The most distinctive feature of this site is an acid, an aspartate on a helix whose neighbors at the interface are mostly greasy or small and polar. The target is a DUF7674 family protein from Bacteroidota, and the binder is an antibody Fv. Every effect on binding described here should be read as a prediction: structures and outcomes alike are computed, not measured.

Target sequence: MLKQKTHVDFYNELRGQFPKMESLDTWKVYDWSEDGNDIMFIMTELAQELARWVADGERDDVQTVMDIVELYFHEGNSTVTSFLYTDFLVTVMEAKKEDRDVIKSMMKPETVKHYSNLFNFYREA

Starting design, heavy-chain and light-chain variable domains: VH: QVQLQQSGADLVRPGASVKLSCTASGFKVTRYWMHWVKQRPEQGLEWIGRILRYTGQTKYAPKFQDKATLTADTSSNTAYLQLSSLTSEDTAVYYCGRDRRILSWGQGTTLTVSS VL: DIVMTQSQKLMSTSVGDRVSITCKASQIILLFLAWYQQKPGQSPKPLIYLPSRRYTGVPDRFTGSGSGTDFTLTINNVQSDDLADYFCLQGLKRPRTFGAGTKLELK

Residues are numbered sequentially along each chain, so antibody positions may differ from standard schemes.

The aspartate is target D87. In the starting design, heavy-chain R100 and R101 both form salt bridges with it. Nearby, light-chain F32, L50 and Y49 cover a greasy patch that includes target F83, V90 and M40. At one edge, heavy-chain W33 and R50 meet target E94; at another, light-chain L92 lies against target F121 and Y122. Each mutant below is compared with the template, the best design so far, and replaces it only if predicted to bind better.

## Heavy-chain K59Y with light-chain F32I and L50W

This mutant carries three replacements. Heavy-chain K59 has no lasting contact with the target. Light-chain F32 packs against target T86, V90 and L118, and light-chain L50 against target S82, F83 and T86.

The mutant is a far poorer predicted binder, so the template stands. The model cannot place it reliably, so its new contacts can't be read. One plausible factor is size: I32 is smaller than the aromatic ring it replaces, while W50 is much bulkier than leucine. The three changes can't be separated.

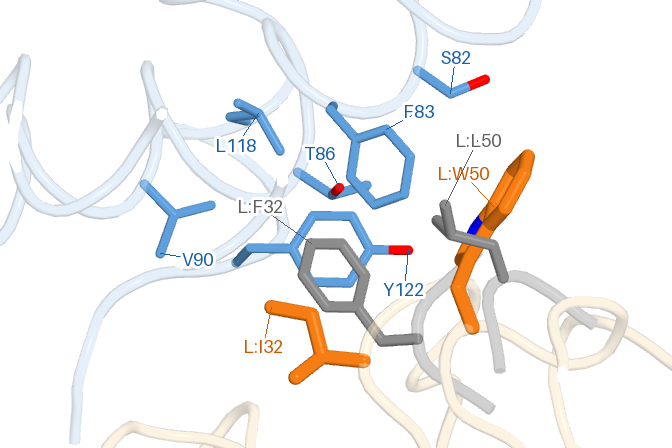
Light-chain F32I and L50W near target F83, T86 and V90, with old side chains gray, new ones orange and target residues blue. In every panel, a dashed line is a polar contact in that particular model; the text counts only contacts that most of the models share.

## Heavy-chain L103D

Here a greasy side chain becomes an acid. Heavy-chain L103 packs against target M40 in the template.

The replacement leaves predicted binding essentially unchanged, and the template is kept. D103 now lies against target F41 instead of M40. One contact is exchanged for another, which may be why this position seems tolerant.

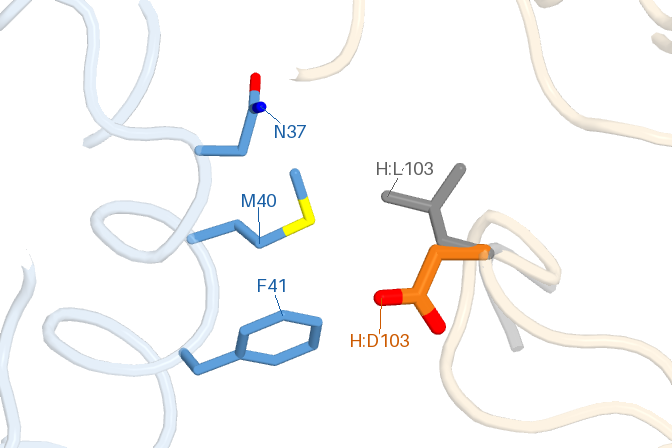
Heavy-chain L103D beside target M40 and F41.

## Heavy-chain R31K, Y32D and Y54W

Three neighboring replacements come together. The backbone of heavy-chain R31 hydrogen-bonds to target Q48, while its side chain sits close to the like-charged target R52. Heavy-chain Y32 hydrogen-bonds to target T26 and E45 and packs on target F41. Heavy-chain Y54 only grazes target Q48 and R52.

The mutant is a better predicted binder and becomes the new template. K31 keeps the backbone bond to target Q48. D32 does little more than brush target F41, so Y32's contacts are largely given up. W54, by contrast, now covers target Q48, T91, E94 and A95, and the adjacent heavy-chain T55 gains contact with A95. Elsewhere, heavy-chain R50 loses its hydrogen bond to target Y122, and R101 its packing on target M40. The broad aromatic surface of W54 is a likely contributor, though no variant here isolates it.

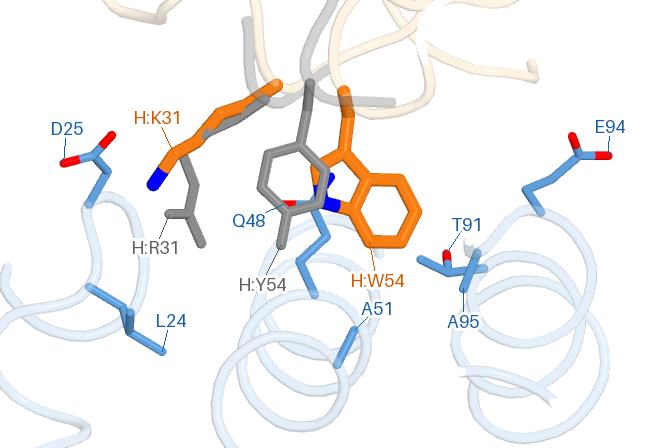
Heavy-chain R31K and Y54W near target Q48, T91, E94 and A95.

## Heavy-chain R98T with light-chain R53V

Both replacements remove an arginine. Heavy-chain R98 packs on target F41, and light-chain R53 on target F83.

This mutant is predicted to impair binding, so the template remains. T98 makes no lasting contact, V53 just reaches target N37, and light-chain Y55 loses its own packing on N37. Both new side chains are shorter than arginine, which probably explains the lost reach, but the two effects are not separable.

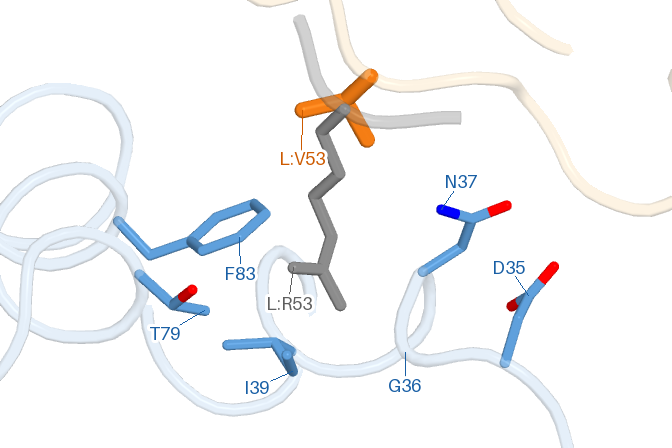
Light-chain R53V near target N37 and F83.

## Heavy-chain K59H with light-chain Y49N

Heavy-chain K59 makes slight contact with target E124. Light-chain Y49, a framework residue, packs on target M40 and F83.

With both replaced, the mutant is a much poorer predicted binder and is not carried forward. Its position on the target is too uncertain to describe new contacts. Asparagine is small and polar and has no ring to set against M40 and F83, a reasonable suspicion for Y49N, but K59H may contribute too.

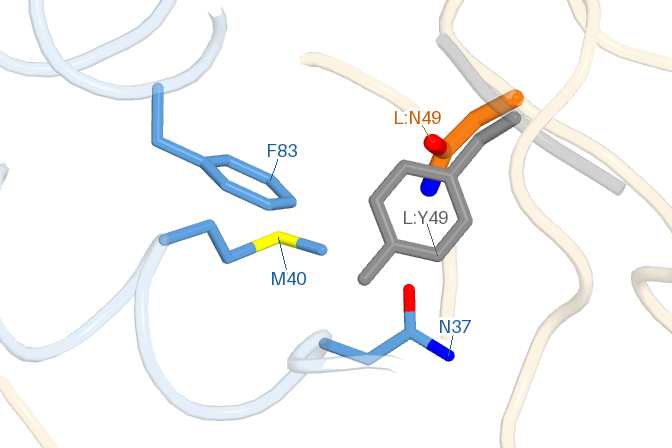
Light-chain Y49N beside target N37, M40 and F83.

## Heavy-chain R98M and D99E

These adjacent residues both pack on target F41 in the template. One replacement removes a positive charge; the other lengthens an acid by one carbon.

Predicted binding falls sharply, and the template stays. No trustworthy arrangement emerges for the mutant, and the template's contacts alone don't explain so large a drop from such modest changes.

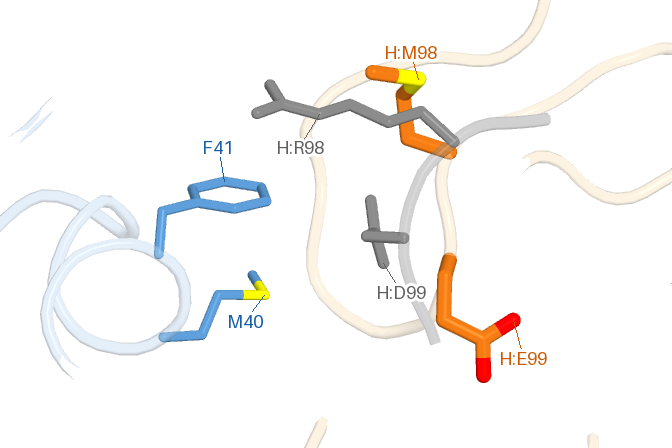
Heavy-chain R98M and D99E near target M40 and F41, with the mutant laid onto the earlier design's pose.

## Light-chain L92K

This single replacement puts a positive charge where a greasy side chain packs against target F121 and Y122.

It is predicted to impair binding severely, leaving the template in place. The modeled mutant has no dependable pose, so K92's contacts are unknown. As the only change, L92K accounts for the loss, probably because a charged side chain is a poor match for the greasy contact leucine makes with F121.

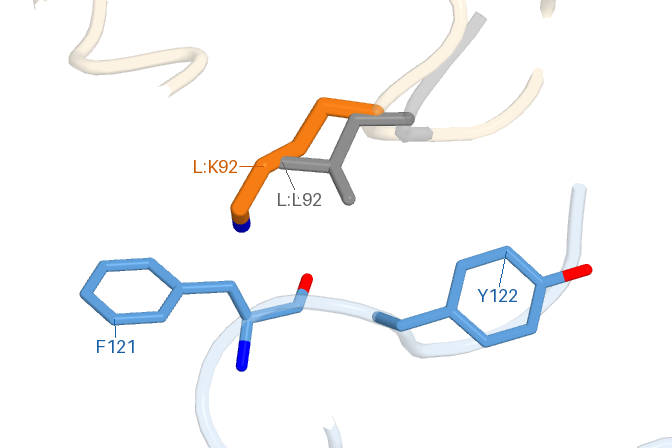
Light-chain L92K facing target F121 and Y122, with the mutant laid onto the earlier design's pose.

## Heavy-chain K31N and W54E

The template's K31 offers a backbone hydrogen bond to target Q48, and its W54 packs on target Q48, T91, E94 and A95. Both heavy-chain residues are replaced.

The result is a poorer predicted binder, and the template is retained. N31 packs on Q48 but no longer makes the backbone bond. E54 has no lasting contact, and heavy-chain T55 loses A95. An acid near target E94 likely meets like-charge repulsion, besides lacking tryptophan's surface, though K31N may share the blame.

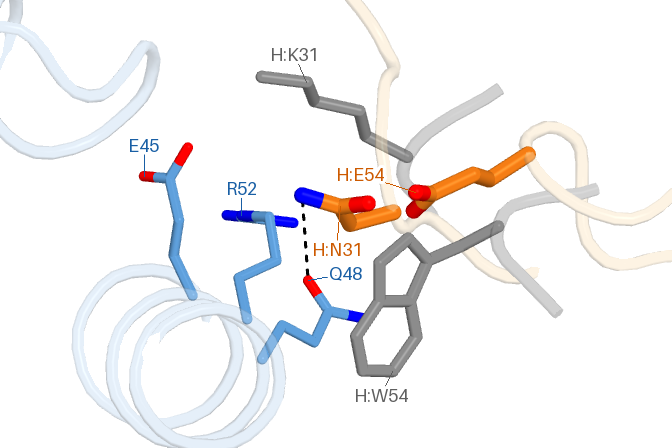
Heavy-chain K31N and W54E around target Q48, with the old binder laid onto the new pose.

## Heavy-chain R100Y with light-chain F32L

Heavy-chain R100 hydrogen-bonds to target T44 and T91, forms a salt bridge with target D87 and packs on target V90. Light-chain F32 packs on target T86, V90 and L118.

Replacing both gives a far poorer predicted binder; the template holds. The mutant can't be positioned with confidence. Tyrosine carries no positive charge to pair with D87, and leucine lacks phenylalanine's ring. Either loss could matter, and this pair can't divide them.

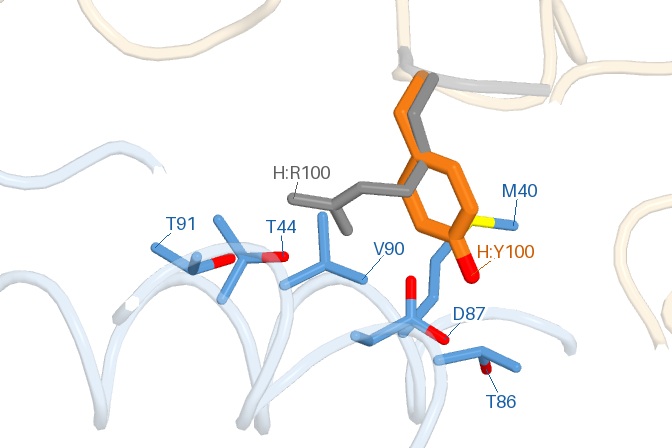
Heavy-chain R100Y near target D87, T91 and V90, with the mutant laid onto the earlier design's pose.

## Light-chain F32V

Now F32 is changed alone, its packing on target T86, V90 and L118 put to a direct test.

The replacement is predicted to weaken binding greatly, so the template is unchanged. V32 holds no lasting contact with the target, and light-chain L50 loses its packing on target S82. Valine is probably too small to fill the space left by the ring.

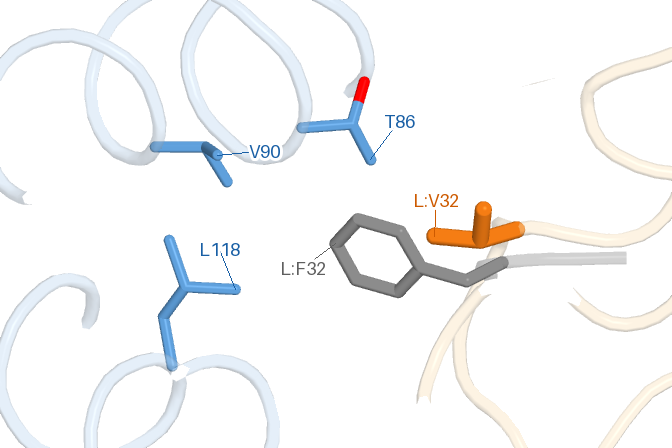
Light-chain F32V near target T86, V90 and L118.

## Heavy-chain D32F and T55F with light-chain L30D

In the template, heavy-chain D32 scarcely meets target F41, heavy-chain T55 packs on target A95, and light-chain L30 packs on target F121.

Together the three replacements make a much poorer predicted binder, and the template survives. The mutant lacks a reliable placement. Two small or polar residues become bulky rings, and a greasy one becomes an acid beside F121; any of these might be at fault.

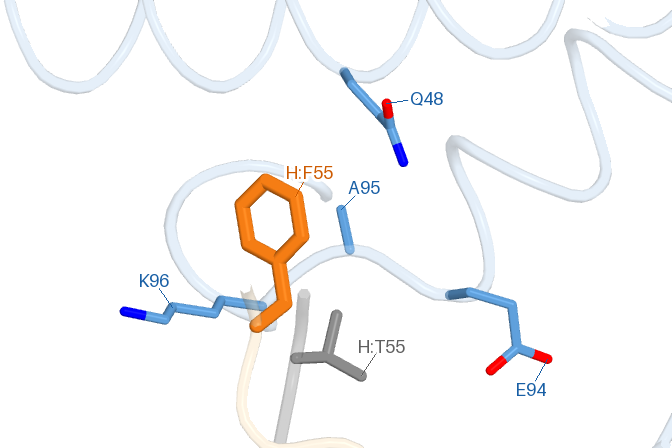
Heavy-chain T55F near target E94 and A95, with the mutant laid onto the earlier design's pose.

## Heavy-chain T55S

This replacement trims one methyl group from heavy-chain T55, which packs on target A95.

The mutant is a better predicted binder and becomes the template. S55 still packs on A95 and its side chain adds a hydrogen bond to the backbone of target E94. Heavy-chain R50 regains its bond to target Y122, and light-chain R94 bonds to the backbone of target E124 and packs on target A125. Serine's smaller size may allow a closer fit.

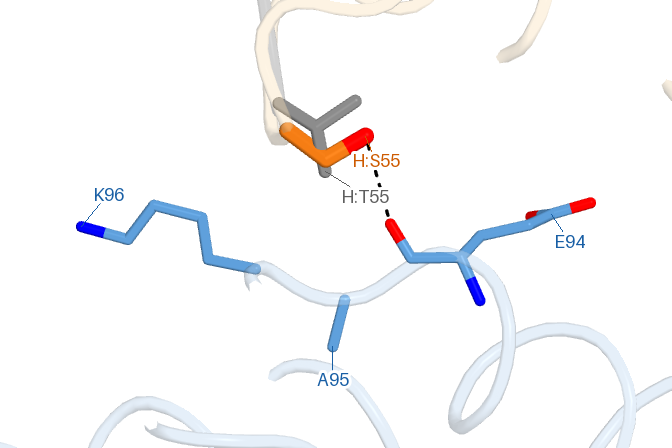
Heavy-chain T55S beside target E94 and A95.

## Heavy-chain R98L and D99N with light-chain R53Y

Heavy-chain R98 and D99 pack on target F41; light-chain R53 packs on target F83.

The mutant is predicted to impair binding and is set aside. L98 loses lasting contact, while N99 stays on F41. Y53 gains hydrogen bonds to the backbone of target S78 and T79, yet heavy-chain K28 loses its salt bridge with target D25, R50 its bond to target Y122, and W54 its packing on target T91. The local gains evidently don't offset the rest, but the contacts don't single out a cause.

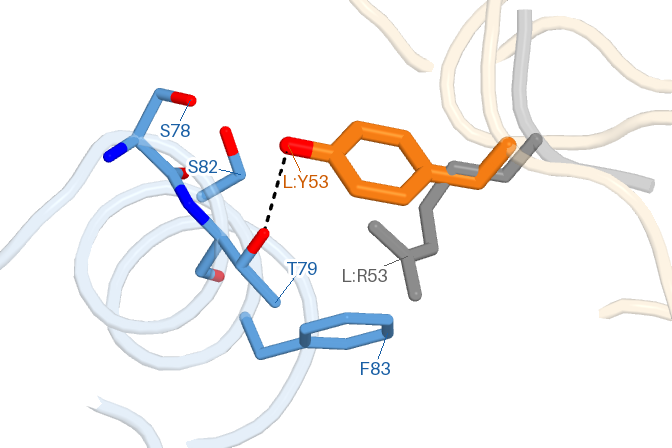
Light-chain R53Y near target S78, T79 and F83.

## Heavy-chain Q57L with light-chain K93Q

Heavy-chain Q57 hydrogen-bonds to the backbone of target E94. Light-chain K93 merely skims target F121 and A125.

This pair is predicted to improve binding, and the mutant becomes the template. L57 packs on E94. Q93 hydrogen-bonds to the backbone of F121 and packs on target R123, where a neutral side chain likely sits more easily than lysine. Heavy-chain W33 also packs on target T91, and R50 now pairs with E94 and bonds to the backbone of target E124. In exchange, R50 loses target Y122, heavy-chain R100 loses its salt bridge with E94, and light-chain F32 loses its packing on Y122. Credit belongs to the pair.

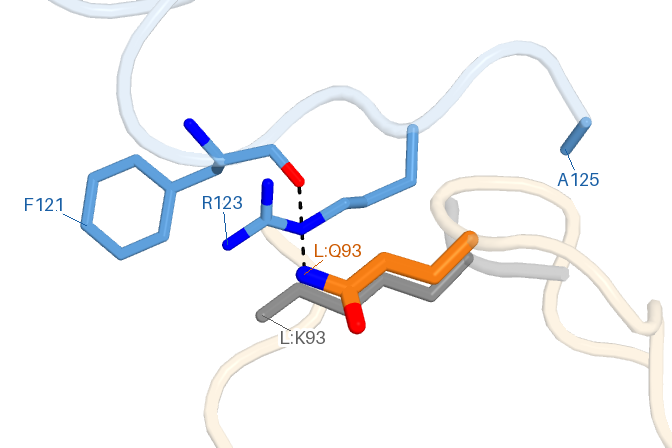
Light-chain K93Q near target F121 and R123.

## What this target wants from a binder

The last template is the best design overall, a far better predicted binder than the start. It carries heavy-chain R31K, Y32D, Y54W, T55S and Q57L, and light-chain K93Q.

Final design, heavy-chain and light-chain variable domains: VH: QVQLQQSGADLVRPGASVKLSCTASGFKVTKDWMHWVKQRPEQGLEWIGRILRWSGLTKYAPKFQDKATLTADTSSNTAYLQLSSLTSEDTAVYYCGRDRRILSWGQGTTLTVSS VL: DIVMTQSQKLMSTSVGDRVSITCKASQIILLFLAWYQQKPGQSPKPLIYLPSRRYTGVPDRFTGSGSGTDFTLTINNVQSDDLADYFCLQGLQRPRTFGAGTKLELK

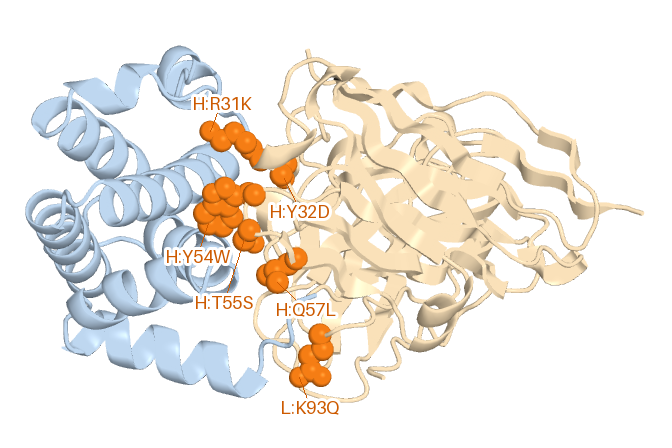
The final complex, with the target pale blue, the binder pale orange and side chains that differ from the start shown as orange spheres.

The predictions favor a greasy light-chain core. The clearest requirement is an aromatic F32 against target T86, V90 and L118: valine alone is very costly, and isoleucine and leucine fare badly in combinations. L92 should stay greasy against target F121 and Y122, since lysine alone is also very costly. Keeping L50 and Y49 is prudent, though each was changed only in company.

On the heavy chain, R100 and R101 supply positive charge to target D87. Losing R100 coincides with a large drop, but F32 changed too. Position 54 appears to want a broad aromatic, not an acid, near target E94 and A95, and position 55 wants something small: serine improves on threonine, while phenylalanine appears only in a failed combination. K59 pairs with target E124 in the final model, and both mutants that replace it do much worse, again alongside other changes. R98 is best left alone on similar evidence, whereas L103 tolerates an acid.

Above all, the predictions advise against shrinking the ring at light-chain 32, placing charge on target F121, or putting acids beside target E94.